# Side-chain swaps in a nanobody against a YdhG-like domain-containing protein

Target, a YdhG-like domain-containing protein: MSSTFLTVDEYIDSLSGKAKANATIVRKIIKESAPDAEEGIFYNMPGYKLNGPLVYFASYEKHIGFYPTPSGIETFKRELAIYKSAKGSVQFPLSKPMPLKLISKIVKFRVKDNLRLRVSPS

Starting nanobody binder, numbered sequentially: QVQLVESGGGLVQSGDSLRLSCTASGRISDFLMMGWYRQAPGKRRELVADIFSDGDIHYADSVKGRFTISRDNTKDTVYLQMNSLKPEDTAVYYCNAVDFDLRPDYWGKGTQVTVSS

Predicted structure:
């Protein structure tokens, strides 16, 4: 699939202001939480793969969209209750600090979930 | 297996409007996102607009303010309203859908849009 951006660096360079600052921080916490994940652009947004799709994010005018798949949303649904969320998506407003500890928890869960499927299909 | 069928393309003059439709053989509520890409001869396929199940929307800078993406879950259809068309909008427009696990994606066969000066 073709995209407008080739790298996450290009994606972040296209942003400005709060969107750029917050996307940069979200990228950093994802990479720290999943250091073995492949970073790239998928569907014209930053994405991370480790034994399949892991987490993705995108920048919008007033929030960061975070896409940790339905298992990531459902597992952390109590902690995500203060945010607008749906089946596989959650919105983090740019007007508030990014919940970095929660993002790290979700990413680490997704790492364990993906690696569990690699080892045991039961 | 989901099929995506685009319609509404054609030949128009600069300044005209067109509305593209993409109808899915399954429920569009089963996708994380759907969108429109376009490819002009000799160019890379580029994102035009996408719409997420939570209502988030992106537009390419080149179409912002002129194009509007929308969806109707009851008809399993995504639309692209294209206003103030320009010759540089000439391309094949492809519908795309991506499931919630971001693993398989689906593409339509495309519909031609030609904008004469």
């Amino acid at each position: 699939m073709s995209s407008t951006f080739l790298t996450v660096d290009e994606y972040i360079d296209s942003l400005s202001g709060k969107a750029k600052a917050n996307a940069t921080i979200v990228r950093k916490i994802i990479k720290e939480s999943a250091p073995d994940a492949e970073e790239g652009i998928f569907y014209n947004m930053p994405g991370y793969k480790l034994n399949g799709p892991l987490v993705y994010f995108a920048s919008y005018e007033k929030h960061i969209g975070f896409y940790p798949t339905p298992s990531g949303i459902e597992t952390f649904k109590r902690e995500l209750a203060i945010y607008k969320s749906a089946k596989g998506s959650v919105q983090f407003p740019l007007s508030k600090p990014m919940p970095l500890k929660l993002i790290s928890k979700i990413v680490k869960f997704r790492v364990k979930d993906n690696l569990r499927l690699r080892v045991s299909p039961s | 297996q989901v099929q995506l069928v685009e319609s509404g393309g054609g030949l128009v003059q600069s300044g005209d409007s067109l509305r593209l439709s993409c109808t899915a053989s399954g429920r569009i509520s089963d996708f994380l996102m759907m969108g429109w890409y376009r490819q002009a001869p000799g160019k890379r396929r580029e994102l035009v607009a996408d719409i997420f199940s939570d209502g988030d929307i992106h537009y390419a800078d080149s179409v912002k303010g002129r194009f509007t993406i929308s969806r109707d879950n009851t008809k399993d259809t995504v639309y692209l309203q294209m206003n103030s068309l320009k010759p540089e909008d000439t391309a094949v427009y492809y519908c795309n859908a991506v499931d919630f696990d971001l693993r398989p994606d689906y593409w339509g066969k495309g519909t031609q849009v030609t904008v004469s000066s």

Every structure here, and every gain, loss or tie in binding, is computed rather than measured.

## Round 1: M34I and L102F

The binder's M34, in CDR1, has no lasting target contact, while L102, in CDR3, rests against target Y43, P53 and Y56. Do M34I and L102F make a weaker binder?

Prediction: Not weaker; stronger, in fact. Both swaps enter the working design.

F102 keeps those partners and adds target Y67, and binder E46 now meets target S3. The ring probably fills this tyrosine-rich patch better, though I34, still off the interface, may contribute indirectly.

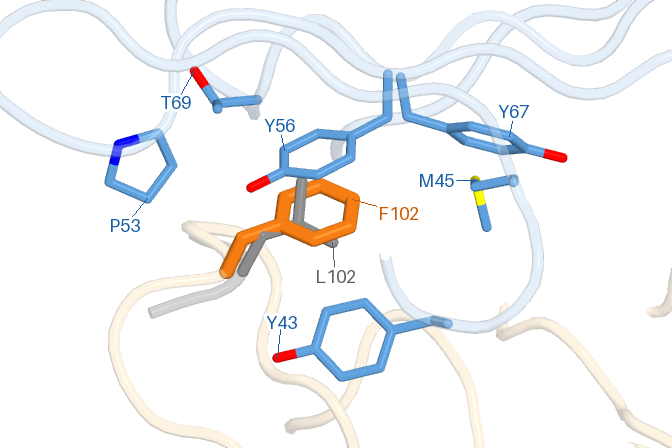
L102F among target Y43, M45, P53, Y56 and Y67, with the old side chain gray, the new one orange and target residues blue. These views use one predicted model apiece and draw its polar contacts as dashes; the description keeps to bonds found in a majority of the models.

## Round 2: D56S and H58R

In CDR2, D56 hydrogen-bonds to target H63, and H58 leans on target Y60. Would the D56S/H58R variant bind better or worse than the working design?

Prediction: Better. Both swaps carry forward.

S56 touches target Y60 and hydrogen-bonds to Q91. R58 contacts target M1 and Y60 and bonds to the backbone of Y43 and N44, while binder L47 and Y59 also engage target M1. Arginine's reach and multiple hydrogen-bond donors may help, but neither swap is tested alone.

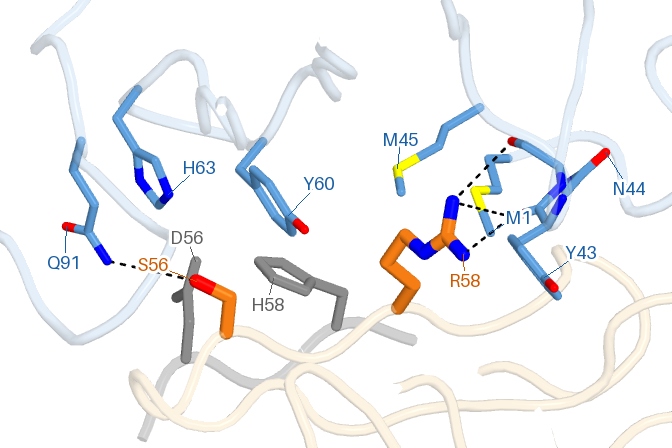
H58R and D56S with target M1, Y43, N44, Y60, H63 and Q91.

## Round 3: L32F and F100Y

L32, in CDR1, touches target Y67, and F100, in CDR3, lies against target P70 and K87. Would L32F and F100Y hurt the binder's grip?

Prediction: Yes, they would weaken binding. Neither is kept.

Both new rings retain the old partners, so the contacts leave the loss unexplained.

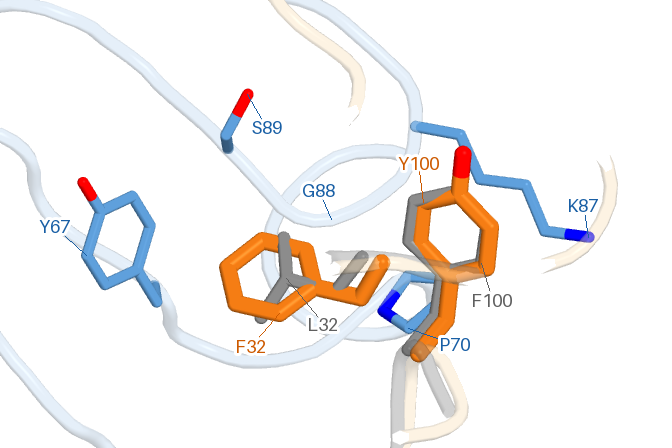
F100Y and L32F beside target Y67, P70 and K87.

## Round 4: L32K and F100I

Binder L32 offers a nonpolar surface to target Y67, as F100 does to target P70 and K87. With L32K and F100I, is binding tightened or loosened?

Prediction: Loosened greatly, by the look of it. The pair is dropped.

Those contacts persist, and K32 adds a hydrogen bond to the backbone of target G88. Partly burying a charge may cost more than that bond returns, or isoleucine may fit poorly.

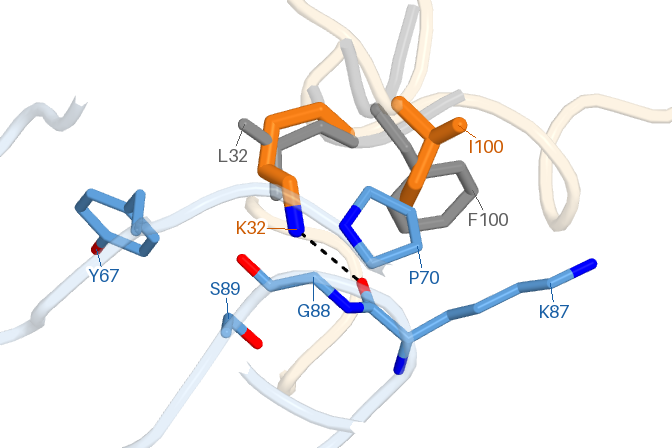
L32K and F100I near target Y67, P70, K87 and G88.

## Round 5: L32I and F100L

Again, binder L32 starts against target Y67, and F100 against target P70 and K87. Do L32I and F100L disrupt association?

Prediction: No, association is essentially unaffected. The working design stands.

I32 adds target G88 and L100 keeps both partners, while binder M33 loses target M45. Both positions seem to tolerate some nonpolar alternatives.

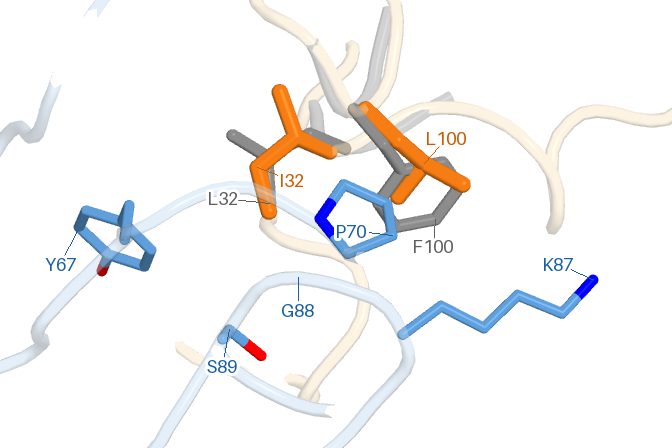
F100L and L32I with target Y67, P70, K87 and G88.

## Round 6: S53G and D101Y

S53, in CDR2, only grazes target K87, and D101, in CDR3, skims target P53, T69 and P70. Does the S53G/D101Y variant retain less affinity than the working design?

Prediction: No, it retains about the same. Neither swap is adopted.

G53 has no steady partner, Y101 settles against target T69 and P70, and binder D54 gains hydrogen bonds to target K84 and S89. Binder M33 loses target M45, which may offset the gains.

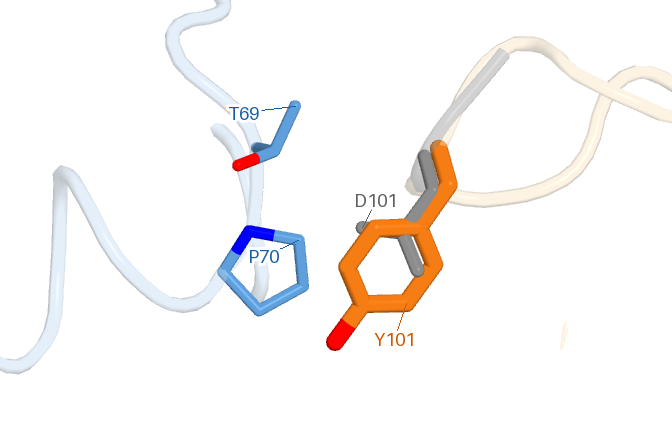
D101Y beside target T69 and P70.

## Round 7: F52W and F102G

F52, in CDR2, contacts target M45 and Y67, while F102 nestles among target Y43, M45, P53, Y56 and Y67. Do F52W and F102G make a weaker binder?

Prediction: Yes, a far weaker one. Both are discarded.

W52 adds target Y43, but G102 makes only a backbone hydrogen bond to that tyrosine. Elsewhere, hydrogen bonds both form and break. Emptying the aromatic patch is a likely cost, although tryptophan's bulk could also matter.

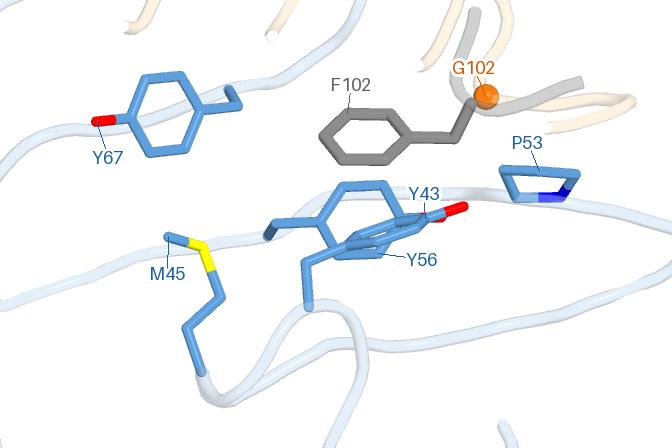
F102G amid target Y43, M45, P53, Y56 and Y67.

## Round 8: V98Y and D105R

In CDR3, V98 and D105 both touch target Y43, and D105 also hydrogen-bonds to it. Would the V98Y/D105R variant bind better or worse?

Prediction: Much worse than the working design, which stays.

Both replacements still touch target Y43, but that hydrogen bond disappears. Binder M33 loses target Y43 and M45, and binder L47 loses its backbone bond to target S3. The larger side chains may crowd the tyrosine's surroundings.

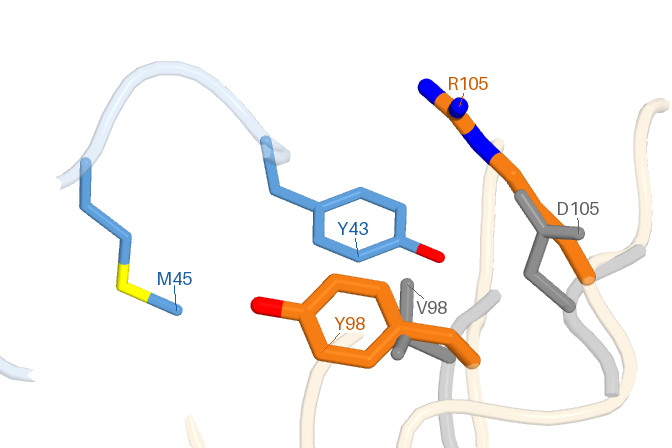
V98Y and D105R near target Y43 and M45.

## Round 9: D54Y and F102S

D54, in CDR2, hydrogen-bonds to target Q91, and F102 occupies the target's aromatic patch. Would D54Y and F102S hurt the binder's grip?

Prediction: Yes, they would weaken it sharply. Neither carries forward.

Y54 bonds to target Y67 and lies against S89 and Q91, while binder S56 loses its bond to target Q91. S102 reaches only target P53. Small, polar serine probably cannot replace the ring, though Y54 may share the blame.

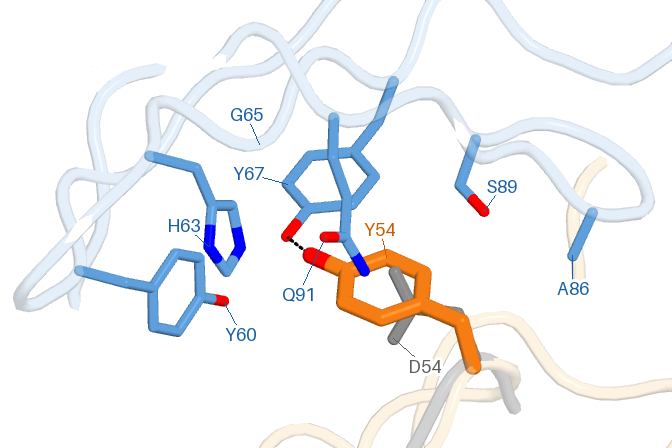
D54Y with target Y67, S89 and Q91.

## Round 10: D54T and F100L

Binder D54 bonds to target Q91, and F100 rests on target P70 and K87. With D54T and F100L, is binding tightened or loosened?

Prediction: Loosened a great deal, it appears. Both are set aside.

T54 keeps the bond and adds contacts with target K84, S85, A86 and S89, while L100 retains its partners. Since F100L is tolerated in round 5, suspicion falls on D54T, though the contacts do not show why.

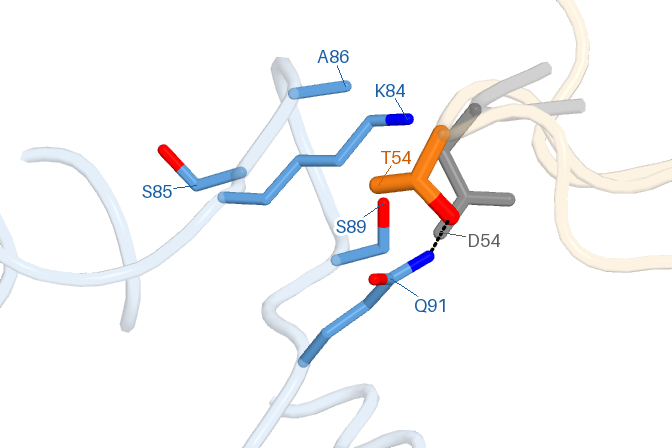
D54T beside target K84, S85, A86, S89 and Q91.

## Round 11: S53D and P104N

Binder S53 just brushes target K87, and P104, in CDR3, has no stable contact. Do S53D and P104N disrupt association?

Prediction: No, association is promoted. Both join the working design.

D53 touches target A86 and hydrogen-bonds to S89 and the backbone of K87 and G88. Binder L32, D54 and F100 also gain contacts with this loop. A carboxylate suits backbone amides and a serine hydroxyl, so it plausibly anchors the loop. N104 stays off the interface, but an indirect effect remains possible.

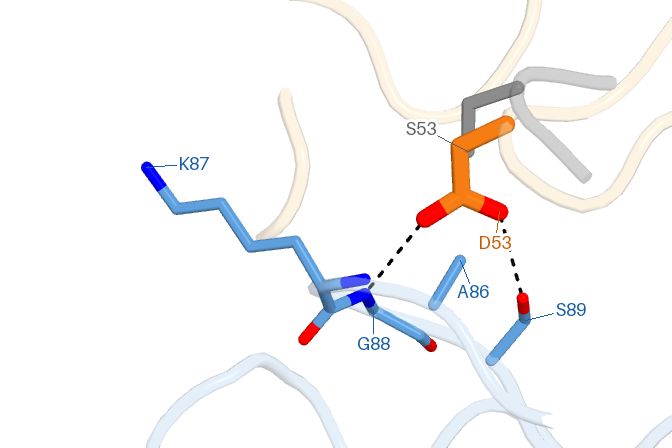
S53D with target A86, K87, G88 and S89.

## Round 12: F100Y and R103E

In CDR3, F100 now touches target P70, K87 and G88, and R103 leans on target P53. Does the F100Y/R103E variant retain less affinity?

Prediction: No, it holds roughly the same. The working design is unchanged.

Those contacts survive, and E103 forms a salt bridge with target R118. Competition from water may limit that bridge's value. Tyrosine's apparent acceptance here also points toward L32F as the problem in round 3.

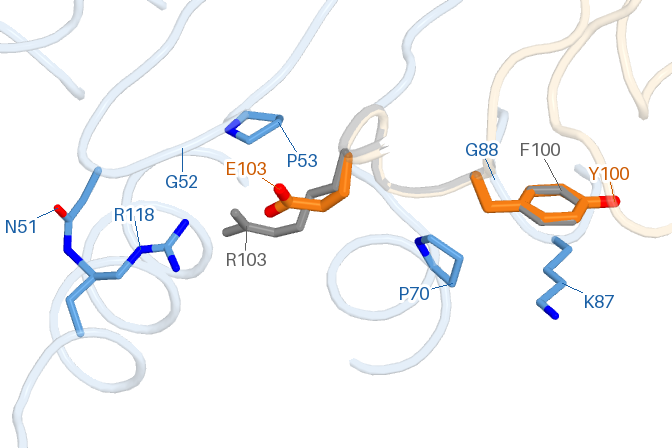
F100Y and R103E near target P53, P70, K87, G88 and R118.

## Round 13: D54F and V98T

Binder D54 touches target S89 and bonds to Q91, while V98 sits against target Y43. Do D54F and V98T make a weaker binder?

Prediction: Yes, much weaker. Neither is retained.

F54 lies along target K84, S85, A86 and Q91 without the hydrogen bond, and binder D53 loses its hold on target A86 and K87. The ring may unsettle this polar network, while T98, still against target Y43, offers a less hydrophobic surface.

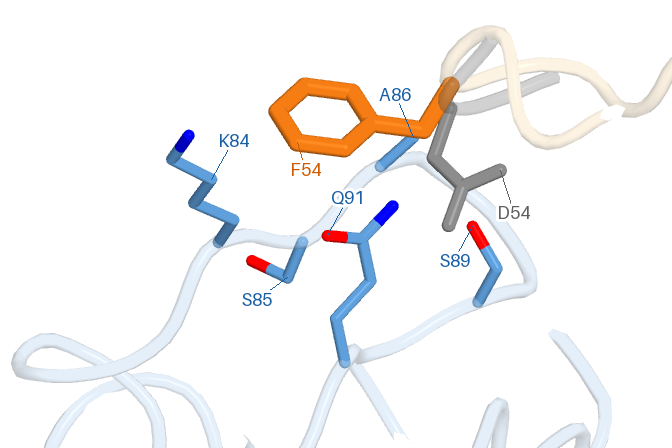
D54F beside target K84, S85, A86, S89 and Q91.

## Round 14: L32R and R103S

Binder L32 contacts target Y67 and G88, and R103 contacts target P53. Would the L32R/R103S variant bind better or worse?

Prediction: Far worse than the working design. The pair is dropped.

R32 keeps only target Y67, and S103 hardly reaches target P53. Binder D53, D54 and F100 each lose a contact with the target's K87–S89 stretch. Together with round 4, this suggests that position 32 disfavors long, positive side chains, although neither round isolates the effect.

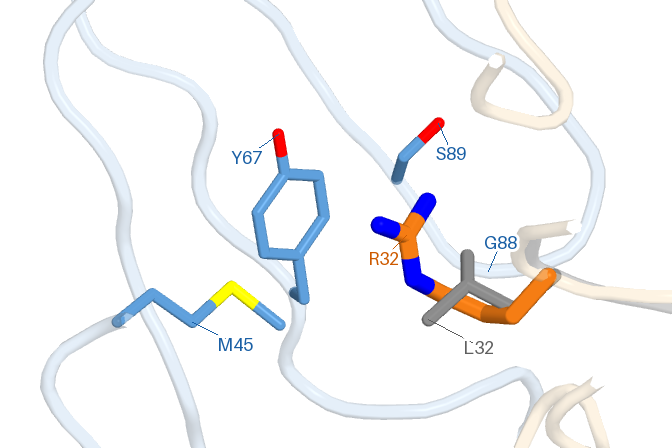
L32R with target M45, Y67, G88 and S89.

## Round 15: S29T and D101N

S29, in CDR1, has no regular partner, and D101 only grazes target P53, T69 and P70. Would S29T and D101N hurt the binder's grip?

Prediction: No, binding should hold steady. Neither is taken up.

The contacts stay as they are, consistent with mild changes at peripheral positions.

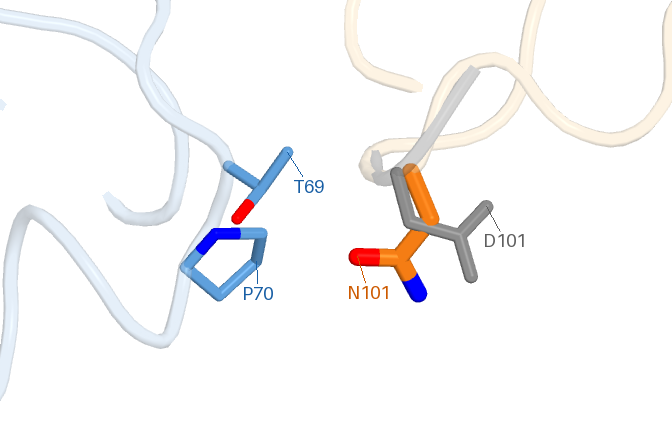
D101N near target T69 and P70.

## Round 16: D53G and F102Y

Binder D53 holds the target's A86–S89 loop, and F102 fills the aromatic patch. With D53G and F102Y, is binding tightened or loosened?

Prediction: Loosened, seemingly. The working design stays.

Y102 keeps all of phenylalanine's partners, but G53 merely brushes target A86, and binder L32, M33 and D54 each shed a contact. Losing aspartate's hydrogen bonds is the likelier cause, though the added hydroxyl could also carry a cost.

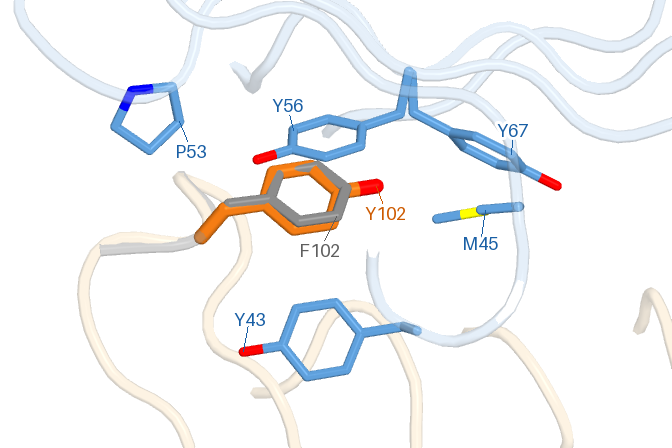
F102Y among target Y43, M45, P53, Y56 and Y67.

## Round 17: D54K and F100W

Binder D54 engages target S89 and Q91, while F100 meets target P70, K87 and G88. Do D54K and F100W disrupt association?

Prediction: Yes, association is weakened. Both are left behind.

K54 shifts to target K84, S85 and A86, giving up the Q91 hydrogen bond. W100 adds target A86, but binder L32 and E46 lose target G88 and S3, respectively. Either removing aspartate or enlarging the ring could be responsible.

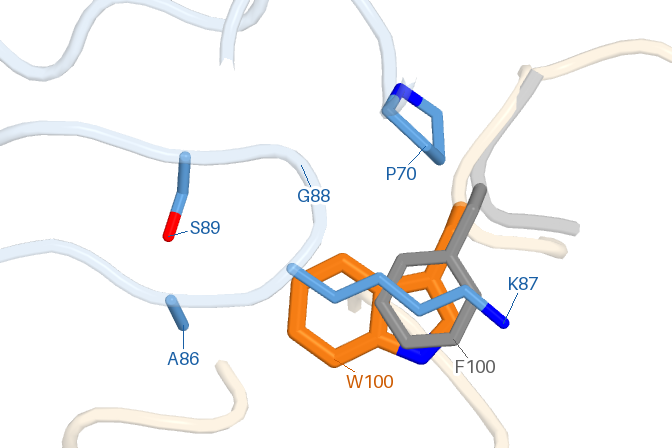
F100W beside target P70, A86, K87 and G88.

## Round 18: I57L and F100L

I57, in CDR2, scarcely meets target Y60, and F100 rests on target P70, K87 and G88. Does the I57L/F100L variant retain less affinity?

Prediction: No, it retains about as much. Neither swap is kept.

L57 remains peripheral, L100 gives up target G88, and binder D30 gains a salt bridge to target K87. As in round 5, position 100 appears not to require a ring.

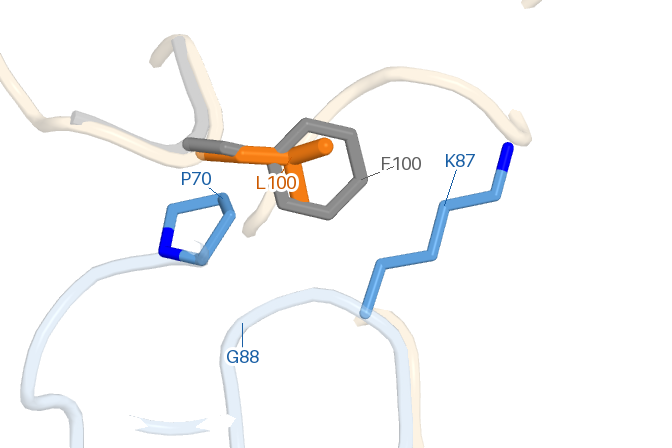
F100L with target P70, K87 and G88.

## Round 19: R58F and F100Q

Binder R58 touches target M1 and Y60 and bonds to the Y43 and N44 backbone. F100 contacts target P70, K87 and G88. Do R58F and F100Q make a weaker binder?

Prediction: Yes, a weaker binder. Both are discarded.

F58 retains only target M1. Q100 keeps target P70 and K87 and bonds to the G88 backbone, while binder D53 loses its bond to target K87. Phenylalanine cannot supply arginine's hydrogen bonds, a plausible cost, and glutamine may suit the proline surface less well.

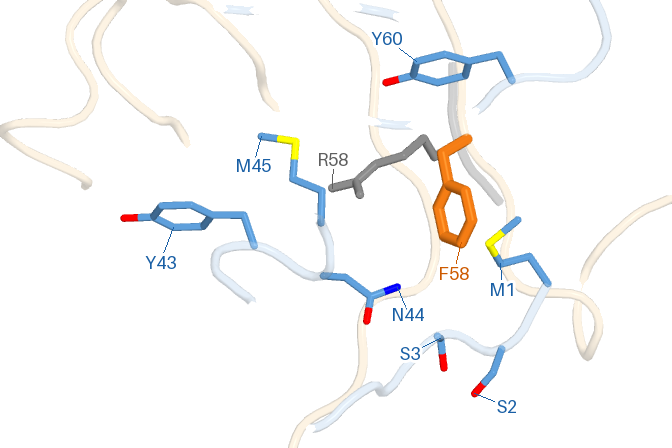
R58F near target M1, Y43, N44 and Y60.

## The design with M34I, S53D, D56S, H58R, L102F and P104N

The best design overall combines the swaps from rounds 1, 2 and 11. It is predicted to bind far better than the start, with a confidently modelled interface.

Final sequence: QVQLVESGGGLVQSGDSLRLSCTASGRISDFLMIGWYRQAPGKRRELVADIFDDGSIRYADSVKGRFTISRDNTKDTVYLQMNSLKPEDTAVYYCNAVDFDFRNDYWGKGTQVTVSS

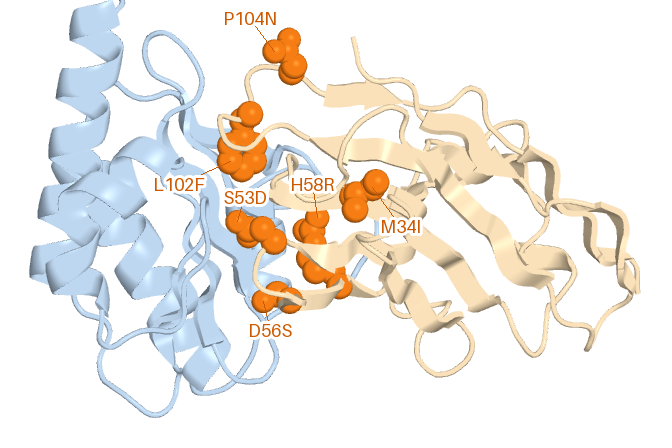
The whole final complex, with the target pale blue, the binder pale orange and side chains that differ from the start as orange spheres.

## What this target wants from a binder

Because swaps come in pairs, preferences at single positions are inferences. The predictions favor phenylalanine at binder position 102, against target Y43, M45, P53, Y56 and Y67. Around it, they support keeping the binder's nonpolar M33, F52 and V98, along with D105 for its hydrogen bond to target Y43. Leucine or isoleucine suits binder position 32, and phenylalanine, leucine or probably tyrosine suits position 100.

In CDR2, the predictions favor well-placed hydrogen bonds: aspartate at 53 for the target's K87–S89 stretch, aspartate at 54 and serine at 56 for target Q91, and arginine at 58 for the target's Y43–N44 backbone.

They argue against shrinking binder F102, placing a positive charge or ring at 32, enlarging 98 and 105 together, or removing the hydrogen-bonding groups at 53 and 58. Every tested pair that replaces binder D54 is also predicted to bind worse, even when the new side chain touches more of the target.